# Antibody Fv substitutions at a helix and loop of a bacterial monooxygenase

The target is a bacterial protein annotated as an antibiotic biosynthesis monooxygenase. The binding site is a helical stretch near its C-terminus and the loop that follows. The binder is an antibody Fv with heavy (HC) and light (LC) chains, each numbered sequentially.

Target sequence: MHEGKVHVVALFVAAPGKENELAELLESLVEPTRREAGCIRYDLLRGLPGEAGDFAFVEEWENEATLDAHSRSAHLQAVIPKVVPLLGAPANVARYRQIR

Starting design: VH: EVQLVESGGGLVQPGGSLRLSCAASGFTLRTLAMNWVRQAPGKGLEWVANIFTFINIKYYVDSVRGRFTISRDNAKNSLYLQMNSLRAEDTAVYYCARADEDRDSSGGLYFQYWGQGTLVTVSS VL: DIQMTQSPSTLSASVGDRVTITCRASQSIEDELAWYQQKPRKAPKLLIYKASTLQSGVPSRFSGSGSGTEFTLTISSLQPDDFATYYCQQTYNTLSTFGGGTKVEIK

Predicted complex (target, then binder):
Amino acid sequence: MHEGKVHVVALFVAAPGKENELAELLESLVEPTRREAGCIRYDLLRGLPGEAGDFAFVEEWENEATLDAHSRSAHLQAVIPKVVPLLGAPANVARYRQIR
Amino acid sequence: EVQLVESGGGLVQPGGSLRLSCAASGFTLRTLAMNWVRQAPGKGLEWVANIFTFINIKYYVDSVRGRFTISRDNAKNSLYLQMNSLRAEDTAVYYCARADEDRDSSGGLYFQYWGQGTLVTVSS
Amino acid sequence: DIQMTQSPSTLSASVGDRVTITCRASQSIEDELAWYQQKPRKAPKLLIYKASTLQSGVPSRFSGSGSGTEFTLTISSLQPDDFATYYCQQTYNTLSTFGGGTKVEIK
Repeated sequence: MHEGKVHVVALFVAAPGKENELAELLESLVEPTRREAGCIRYDLLRGLPGEAGDFAFVEEWENEATLDAHSRSAHLQAVIPKVVPLLGAPANVARYRQIR
Repeated sequence: EVQLVESGGGLVQPGGSLRLSCAASGFTLRTLAMNWVRQAPGKGLEWVANIFTFINIKYYVDSVRGRFTISRDNAKNSLYLQMNSLRAEDTAVYYCARADEDRDSSGGLYFQYWGQGTLVTVSS
Repeated sequence: DIQMTQSPSTLSASVGDRVTITCRASQSIEDELAWYQQKPRKAPKLLIYKASTLQSGVPSRFSGSGSGTEFTLTISSLQPDDFATYYCQQTYNTLSTFGGGTKVEIK
């Protein structure tokens, strides 16, 4: 059975006045995550004015198993509880297959 | 007053399935996460799974990953645990537990609110 | 996983005694430790969070101390209501772990 690559787009909206604190927490994930086995892409983006999200991650993983291992990583587990209080709307985290 | 009420426990054969529910009610501070914690007869507490508020991220203890699924229905203020491929070692009282954001801390999961528990027995 | 070793497993004491329960973590968890009390057929009750902060409504005879890897729950003068099982819990990460428990019994 062949496992294809998995892409993730995660969108975040900060609570009023928490934009910088949220950015710092999300940024702290970048380098540790890029060192994980199976991490092909892990980019943190800032939303342009007028867009729905303040921040986004665009990710690519070798397969579902490596993405699952990421979800259990020490750096992600430490940061997620701190992110939740900083959110102004529910975060959108979705998985995709590349089609082109 | 915050109340958590579990239901859905019972007797089931190995390999079977059960769905546990936890109905939440009452006013409180913003919830950080909802959790399932279990206690086998005569044994200690074991954290099983959680789901965070405002982000649909879920964590599981290794012994149940791939077999159990935690979910929530925000409109009904309800937490669920779908348990599949049940084993004898899953026999326990299952508690619903709630962690709130009532402090400026490292985001620790401190369980201030617990349900009464529901018994799951996995036996031939 | 962060392992929590709790001692003693059972403790016999009399009303009025000073009771001390110890919890050791397999790695530093800073101050992210809680203590719970559980009576038979009841849900656990949070006593102390963040190692030393007393939960609202908990009697002042309960206190917690420690950081890093070594933590202590103290009951300064044991009362009849305090005969129960006590659990520590690390919450340094999302995969919370409980200690094995300490049953405090009447001597």

All structures and binding effects here are model predictions, not experimental findings.

## The HC contact surface

The first mutant combines HC p.Thr53Arg and p.Phe54Tyr. Against the starting design, its predicted binding is far worse. Originally, HC Thr53 only grazes target Val84, while HC Phe54 lies against target Val84, Leu87 and Pro90 and shares a backbone hydrogen bond with Ala91. The mutant cannot be placed reliably on the target. A new charge or hydroxyl may suit this nonpolar patch poorly, and both substitutions are discarded.

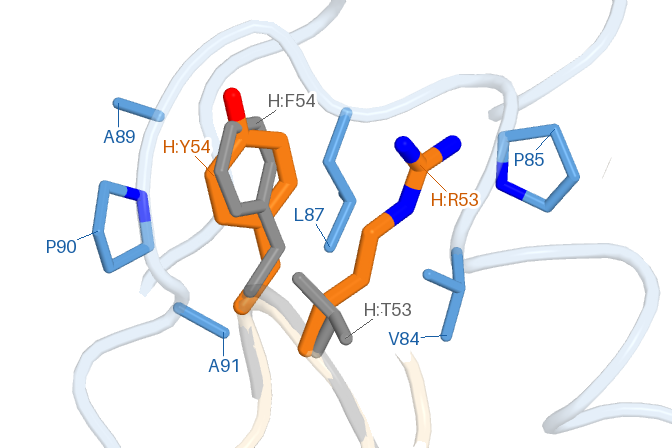
HC p.Phe54Tyr and p.Thr53Arg near target Val84, Leu87, Pro90 and Ala91, with old side chains in gray, new ones in orange and target residues in blue. Each close-up shows one of several predicted models, with close polar atoms joined by dashes; the discussion ignores those that don't recur across predictions.

With HC p.Arg30Trp and p.Tyr59His in place, the binder is predicted to hold the target far more loosely. In the starting design, HC Arg30 hydrogen-bonds to the target backbone at Val84 and Leu87 and touches Pro85. HC Tyr59 bonds to the backbone of target Ser71 and rests against Ser71 and Gln77. No dependable binding geometry emerges for the mutant, so the cause is unresolved, although a bulky indole may fit badly where a flexible arginine lay. The starting design remains the running best.

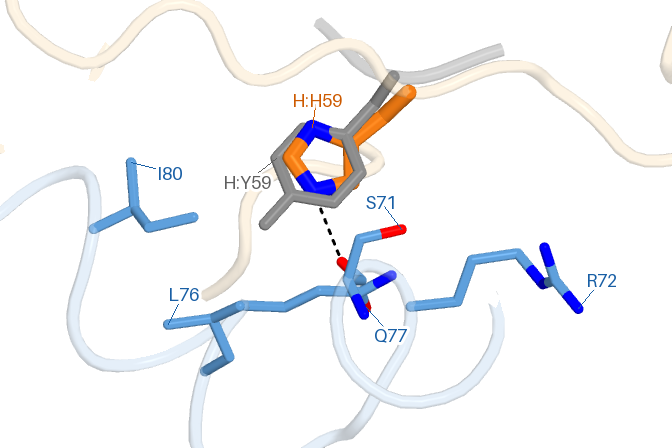
HC p.Tyr59His near target Ser71, Arg72 and Gln77.

In terms of predicted binding, HC p.Phe54Met with LC p.Asn93Leu is an improvement over the running best. HC Met54 keeps the contacts of phenylalanine and adds target Ala89, whereas LC Leu93 has less contact with target Gln77 than asparagine did. Elsewhere, HC Ile55 reaches target Val84 and LC Thr94 hydrogen-bonds to Gln77, while HC Arg65 loses a salt bridge to target Asp68. A flexible nonpolar chain plausibly follows the loop better than a rigid ring, but its contribution is not isolated. Both substitutions are carried forward.

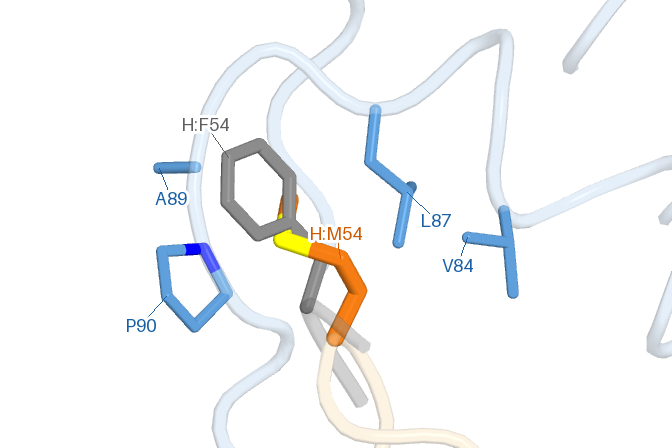
HC p.Phe54Met near target Val84, Leu87, Ala89 and Pro90.

## CDR-H2 and the neighbouring HC loops

HC p.Arg30Ser with p.Tyr59Trp leaves modelled binding about as it is. HC Ser30 makes neither of arginine's hydrogen bonds. HC Trp59 gives up target Ser71 and lies against Leu76 and Gln77. The HC Arg65 salt bridge returns and LC Leu93 meets target Ala74 and Gln77, though several HC packing contacts disappear. The hydrogen bonds at HC 30 and 59 thus appear dispensable when other contacts compensate. The running best is unchanged.

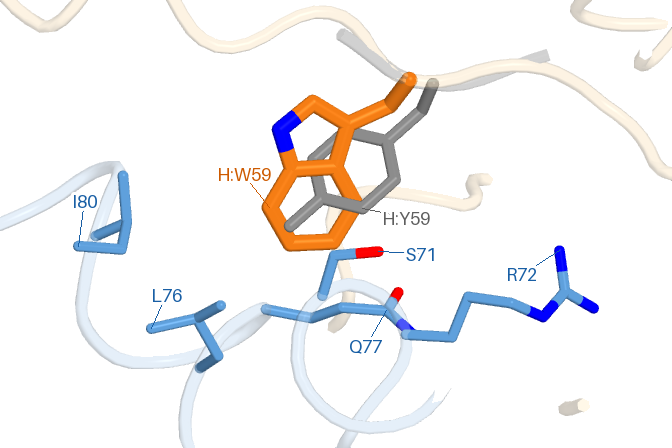
HC p.Tyr59Trp near target Ser71, Leu76 and Gln77.

The mutant carrying HC p.Met54Leu and p.Ile57Met is computed to be roughly equivalent to the running best. HC Leu54 loses target Ala89 but keeps Val84, Leu87, Pro90 and the backbone bond to Ala91. HC Met57 retains isoleucine's contact with target Ile80 and extends to Ser71, where HC Tyr59 no longer packs. Both exchanges preserve nonpolar character, which probably explains the tolerance. Neither is kept.

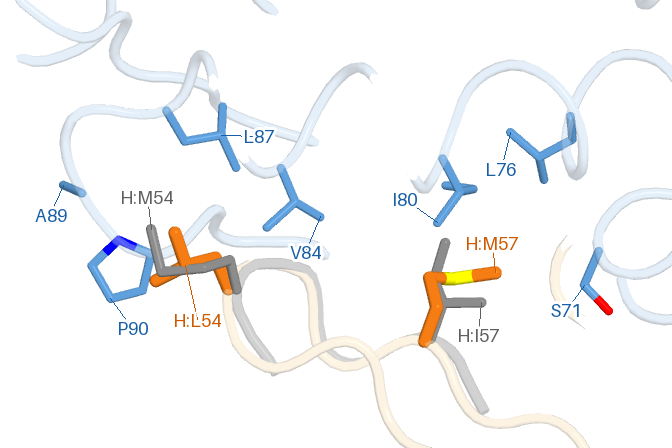
HC p.Met54Leu and p.Ile57Met near target Ser71, Ile80, Val84, Leu87 and Pro90.

When HC p.Met54Leu is paired instead with HC p.Ser106Gly, the binder is expected to bind much as before. Leucine again keeps every contact except target Ala89. HC 106, in CDR-H3, only brushes target Lys82 as either serine or glycine, and LC Thr94 loses its hydrogen bond to target Gln77. The two leucine mutants suggest that covering the nonpolar patch matters more than reaching Ala89. The running best retains methionine and serine.

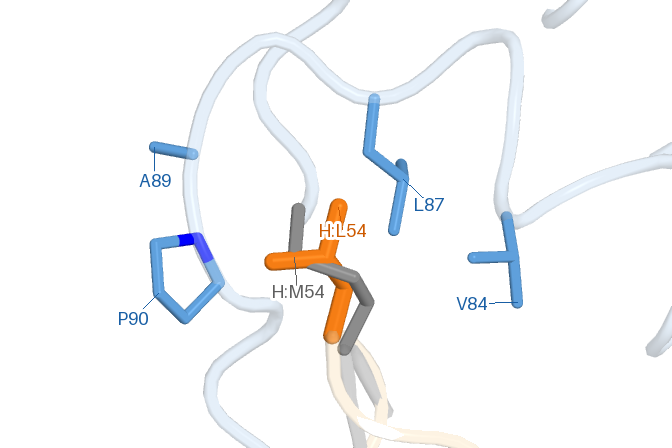
HC p.Met54Leu near target Val84, Leu87, Ala89 and Pro90.

## CDR-L3 and the helix around target Gln77

For predicted binding, HC p.Gly107His with LC p.Thr94Asp is a large step backward. HC Gly107 scarcely meets target Pro81, whereas histidine rests against Lys82. LC Asp94 stays against target Gln77 and Pro81 but lacks threonine's hydrogen bond to Gln77, and HC Ile55 and Tyr59 each lose a packing contact. Partly burying a carboxylate beside proline may be costly, as may replacing a glycine that gives CDR-H3 flexibility. The pair is dropped.

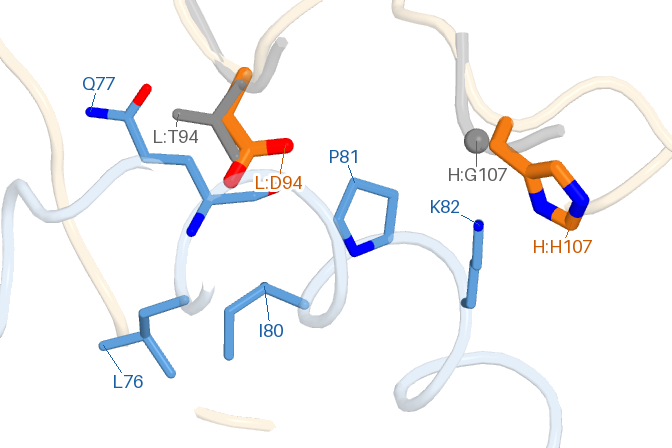
LC p.Thr94Asp and HC p.Gly107His near target Gln77, Pro81 and Lys82.

LC p.Glu30Asp with p.Leu95Gln greatly strengthens modelled binding. LC 30 has no persistent target contact in either form. LC Leu95 makes only marginal contact with target Gln77, but glutamine packs against it and forms hydrogen bonds, one involving backbone. LC Tyr92 also gains target Ala78, and LC Leu93 gains Ala74 and Gln77. An amide can both donate and accept hydrogen bonds, making LC Gln95 the likelier source of the gain, though it is not tested alone. This mutant becomes the running best.

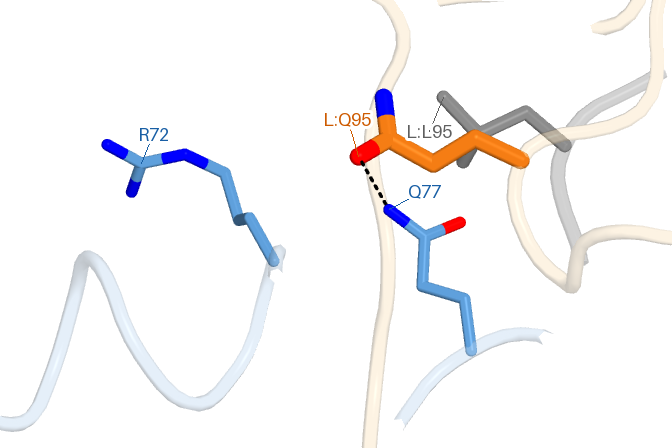
LC p.Leu95Gln near target Arg72 and Gln77.

Relative to this design, HC p.Ile55Leu with LC p.Thr94Asn is predicted to be far worse. HC Ile55 covers target Ile80, Val84 and Leu87, while leucine covers Ile80 and Val83. LC Thr94 now packs against target Gln77, Ile80 and Pro81 and makes several hydrogen bonds to Gln77, including one between the two backbones. Asparagine still bonds to Gln77 but loses both the packing and that backbone pairing. Close fit appears to matter more here than polar groups alone. Neither substitution is retained.

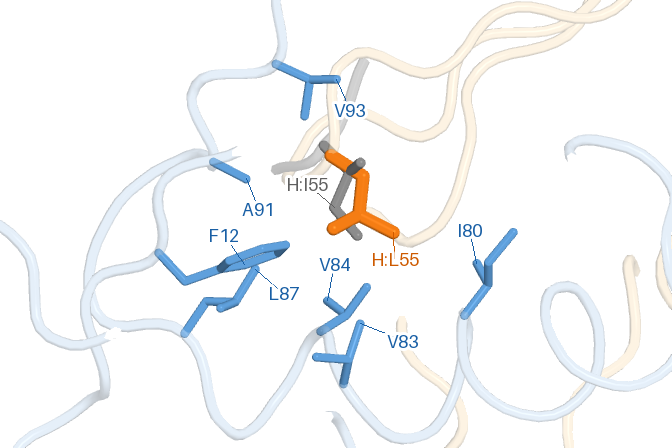
HC p.Ile55Leu near target Ile80, Val83, Val84 and Leu87.

## CDR-H1, CDR-L1 and the rim of the site

With HC p.Arg30Ile and LC p.Glu32Gln, the binder is modelled to bind far more loosely. HC Ile30 cannot make arginine's hydrogen bonds to target Val84 and Leu87. LC Glu32 forms a salt bridge with target Lys82 in the running best, and neutral glutamine keeps no lasting contact. LC Thr94 also loses its backbone pairing with target Gln77. Because an earlier mutant tolerates serine at HC 30, the lost charge pair is a plausible contributor, although the backgrounds differ. The running best stands.

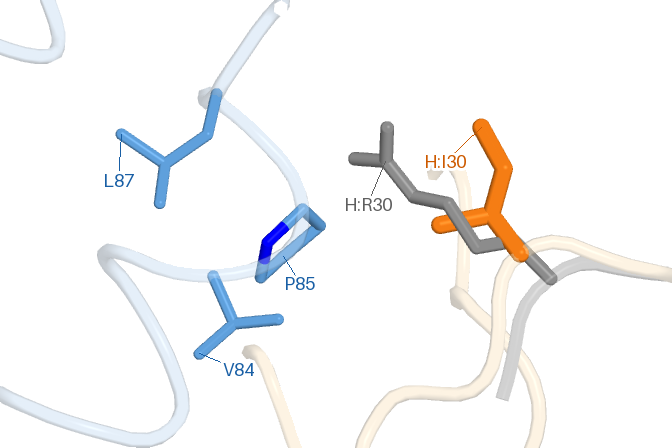
HC p.Arg30Ile near target Val84, Pro85 and Leu87.

HC p.Leu32Gly with p.Leu109Gly is a large loss in predicted binding. HC Leu32 lies against target Pro81 and Val84, and glycine leaves only a trace of the Val84 contact. HC 109 has no stable target contact before or after. HC Arg30, Ile55 and Glu101 also lose interactions with target Val84 or Pro85. Removing both side chains probably leaves a gap at the interface and may loosen CDR-H3. Both leucines stay.

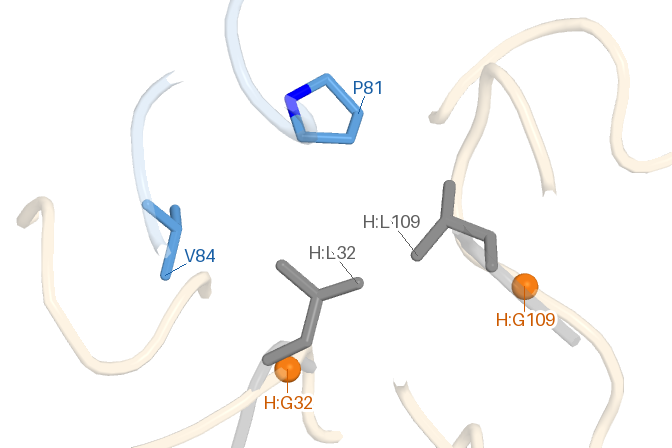
HC p.Leu32Gly and p.Leu109Gly, shown with target Pro81 and Val84.

HC p.Tyr59Ser with LC p.Glu32Thr weakens computed binding. Serine loses tyrosine's contacts with target Ser71 and Gln77, and threonine loses the salt bridge to target Lys82. HC Ile55 trades target Val84 and Leu87 for Phe12, Ala91 and Val93, suggesting a shifted interface. Both new side chains are probably too short to reach their former partners, and the mutant is set aside.

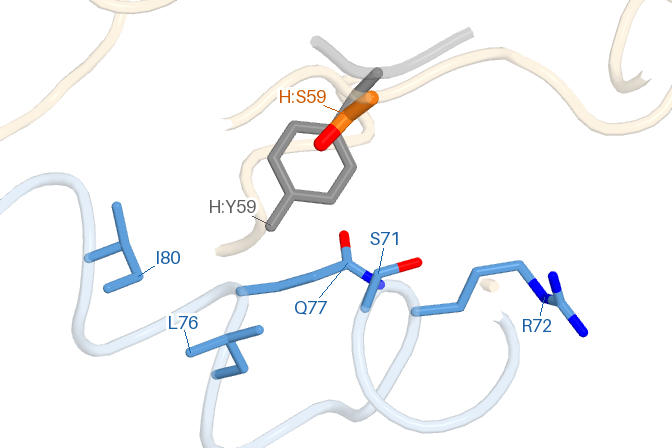
HC p.Tyr59Ser near target Ser71, Leu76 and Gln77.

## HC 59, CDR-H3 and CDR-L3

The combination of HC p.Tyr59His and p.Gly107Phe is predicted to be far worse than the running best. HC His59 preserves the hydrogen bond to target Ser71 and the contact with Gln77, losing only the packing against Ser71. HC Phe107 meets target Pro85, which glycine only skirts. However, HC Arg30 loses both hydrogen bonds and HC Leu32 leaves target Pro81. A ring at HC 107 may displace the neighbouring loop, though His59 also appears in another poor mutant and may share responsibility. Neither is adopted.

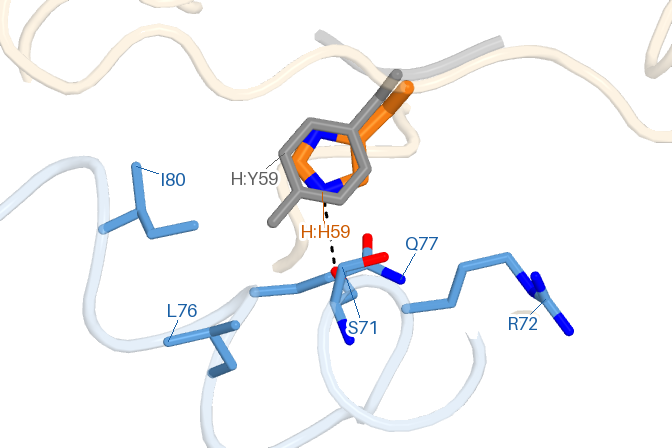
HC p.Tyr59His near target Ser71, Gln77 and Ile80.

With HC p.Tyr59Gln and LC p.Thr94Ser, the binder is expected to bind more loosely. HC Gln59 makes only glancing contact with target Ser71 and Gln77. LC Ser94 keeps the backbone pairing with target Gln77 and packs against Gln77 and Pro81, but loses Ile80 and threonine's other hydrogen bonds. LC Gln95 also loses a bond to target Gln77. The missing aromatic surface at HC 59 is a plausible cause, and the running best is kept.

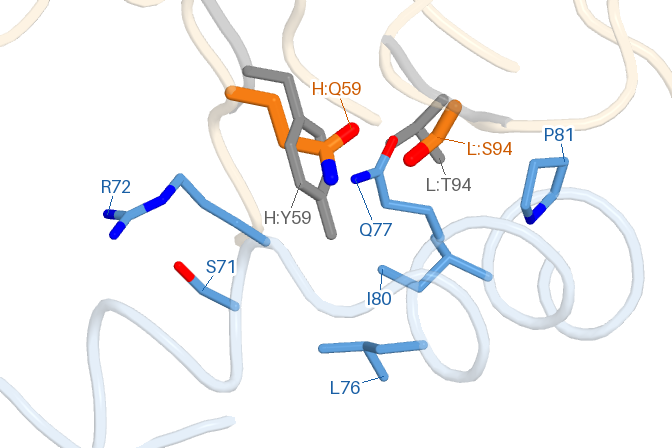
LC p.Thr94Ser and HC p.Tyr59Gln near target Ser71, Gln77, Ile80 and Pro81.

In terms of predicted binding, HC p.Asp104Glu with LC p.Thr94Ala improves on the running best. HC 104 makes no sustained target contact as either acid. LC Ala94, like serine, keeps the backbone pairing with target Gln77 and the packing against Gln77 and Pro81 while giving up threonine's other contacts. HC Ile55 gains target Val83. The hydroxyl at LC 94 therefore seems unnecessary, but the contacts do not clearly explain the gain. Both substitutions are carried forward.

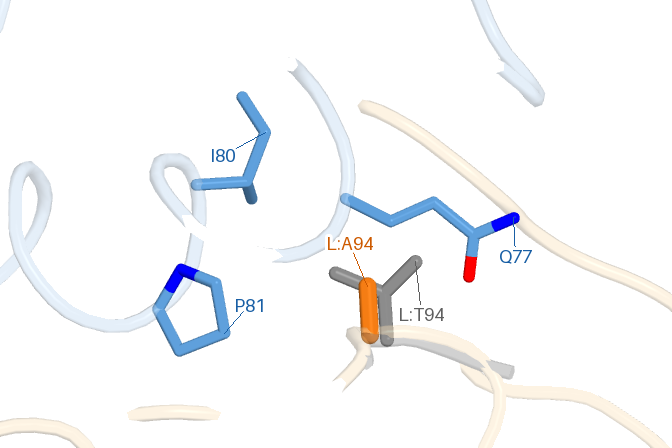
LC p.Thr94Ala near target Gln77, Ile80 and Pro81.

## The assembled interface

This last mutant is the best overall, with a confidently modelled interface and far better predicted binding than the starting design. It carries HC p.Phe54Met and p.Asp104Glu, and LC p.Glu30Asp, p.Asn93Leu, p.Thr94Ala and p.Leu95Gln.

Final design: VH: EVQLVESGGGLVQPGGSLRLSCAASGFTLRTLAMNWVRQAPGKGLEWVANIFTMINIKYYVDSVRGRFTISRDNAKNSLYLQMNSLRAEDTAVYYCARADEDRESSGGLYFQYWGQGTLVTVSS VL: DIQMTQSPSTLSASVGDRVTITCRASQSIDDELAWYQQKPRKAPKLLIYKASTLQSGVPSRFSGSGSGTEFTLTISSLQPDDFATYYCQQTYLAQSTFGGGTKVEIK

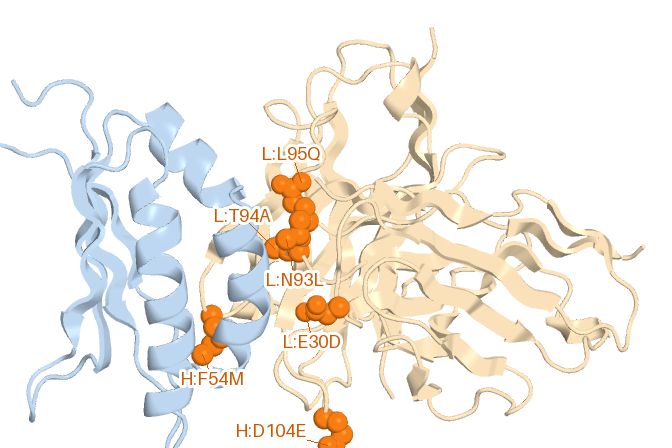
The final complex, with the target in pale blue, the binder in pale orange and side chains that differ from the start as orange spheres.

The predictions favor nonpolar coverage of target Ile80, Pro81, Val83, Val84, Leu87 and Pro90. HC Leu32, Phe52, Ile55 and Ile57 supply it, together with methionine or leucine at HC 54, whose backbone bonds to target Ala91. Around target Gln77, they favor glutamine at LC 95, a small uncharged residue at LC 94 that preserves backbone pairing, and a large aromatic at HC 59. At the rim, they favor LC Glu32 opposite target Lys82. HC Arg30 bonds to the target backbone, though it appears replaceable in at least one setting.

Because every mutant carries two substitutions, the cautions are inferences. The predictions disfavor added charge or polarity at HC 53 and 54, large hydrophobic residues at HC 30, rings at HC 107, and aspartate or asparagine at LC 94. They also argue against leucine at HC 55, glycine at HC 32 and 109, smaller polar residues at HC 59, and removing the charge at LC 32.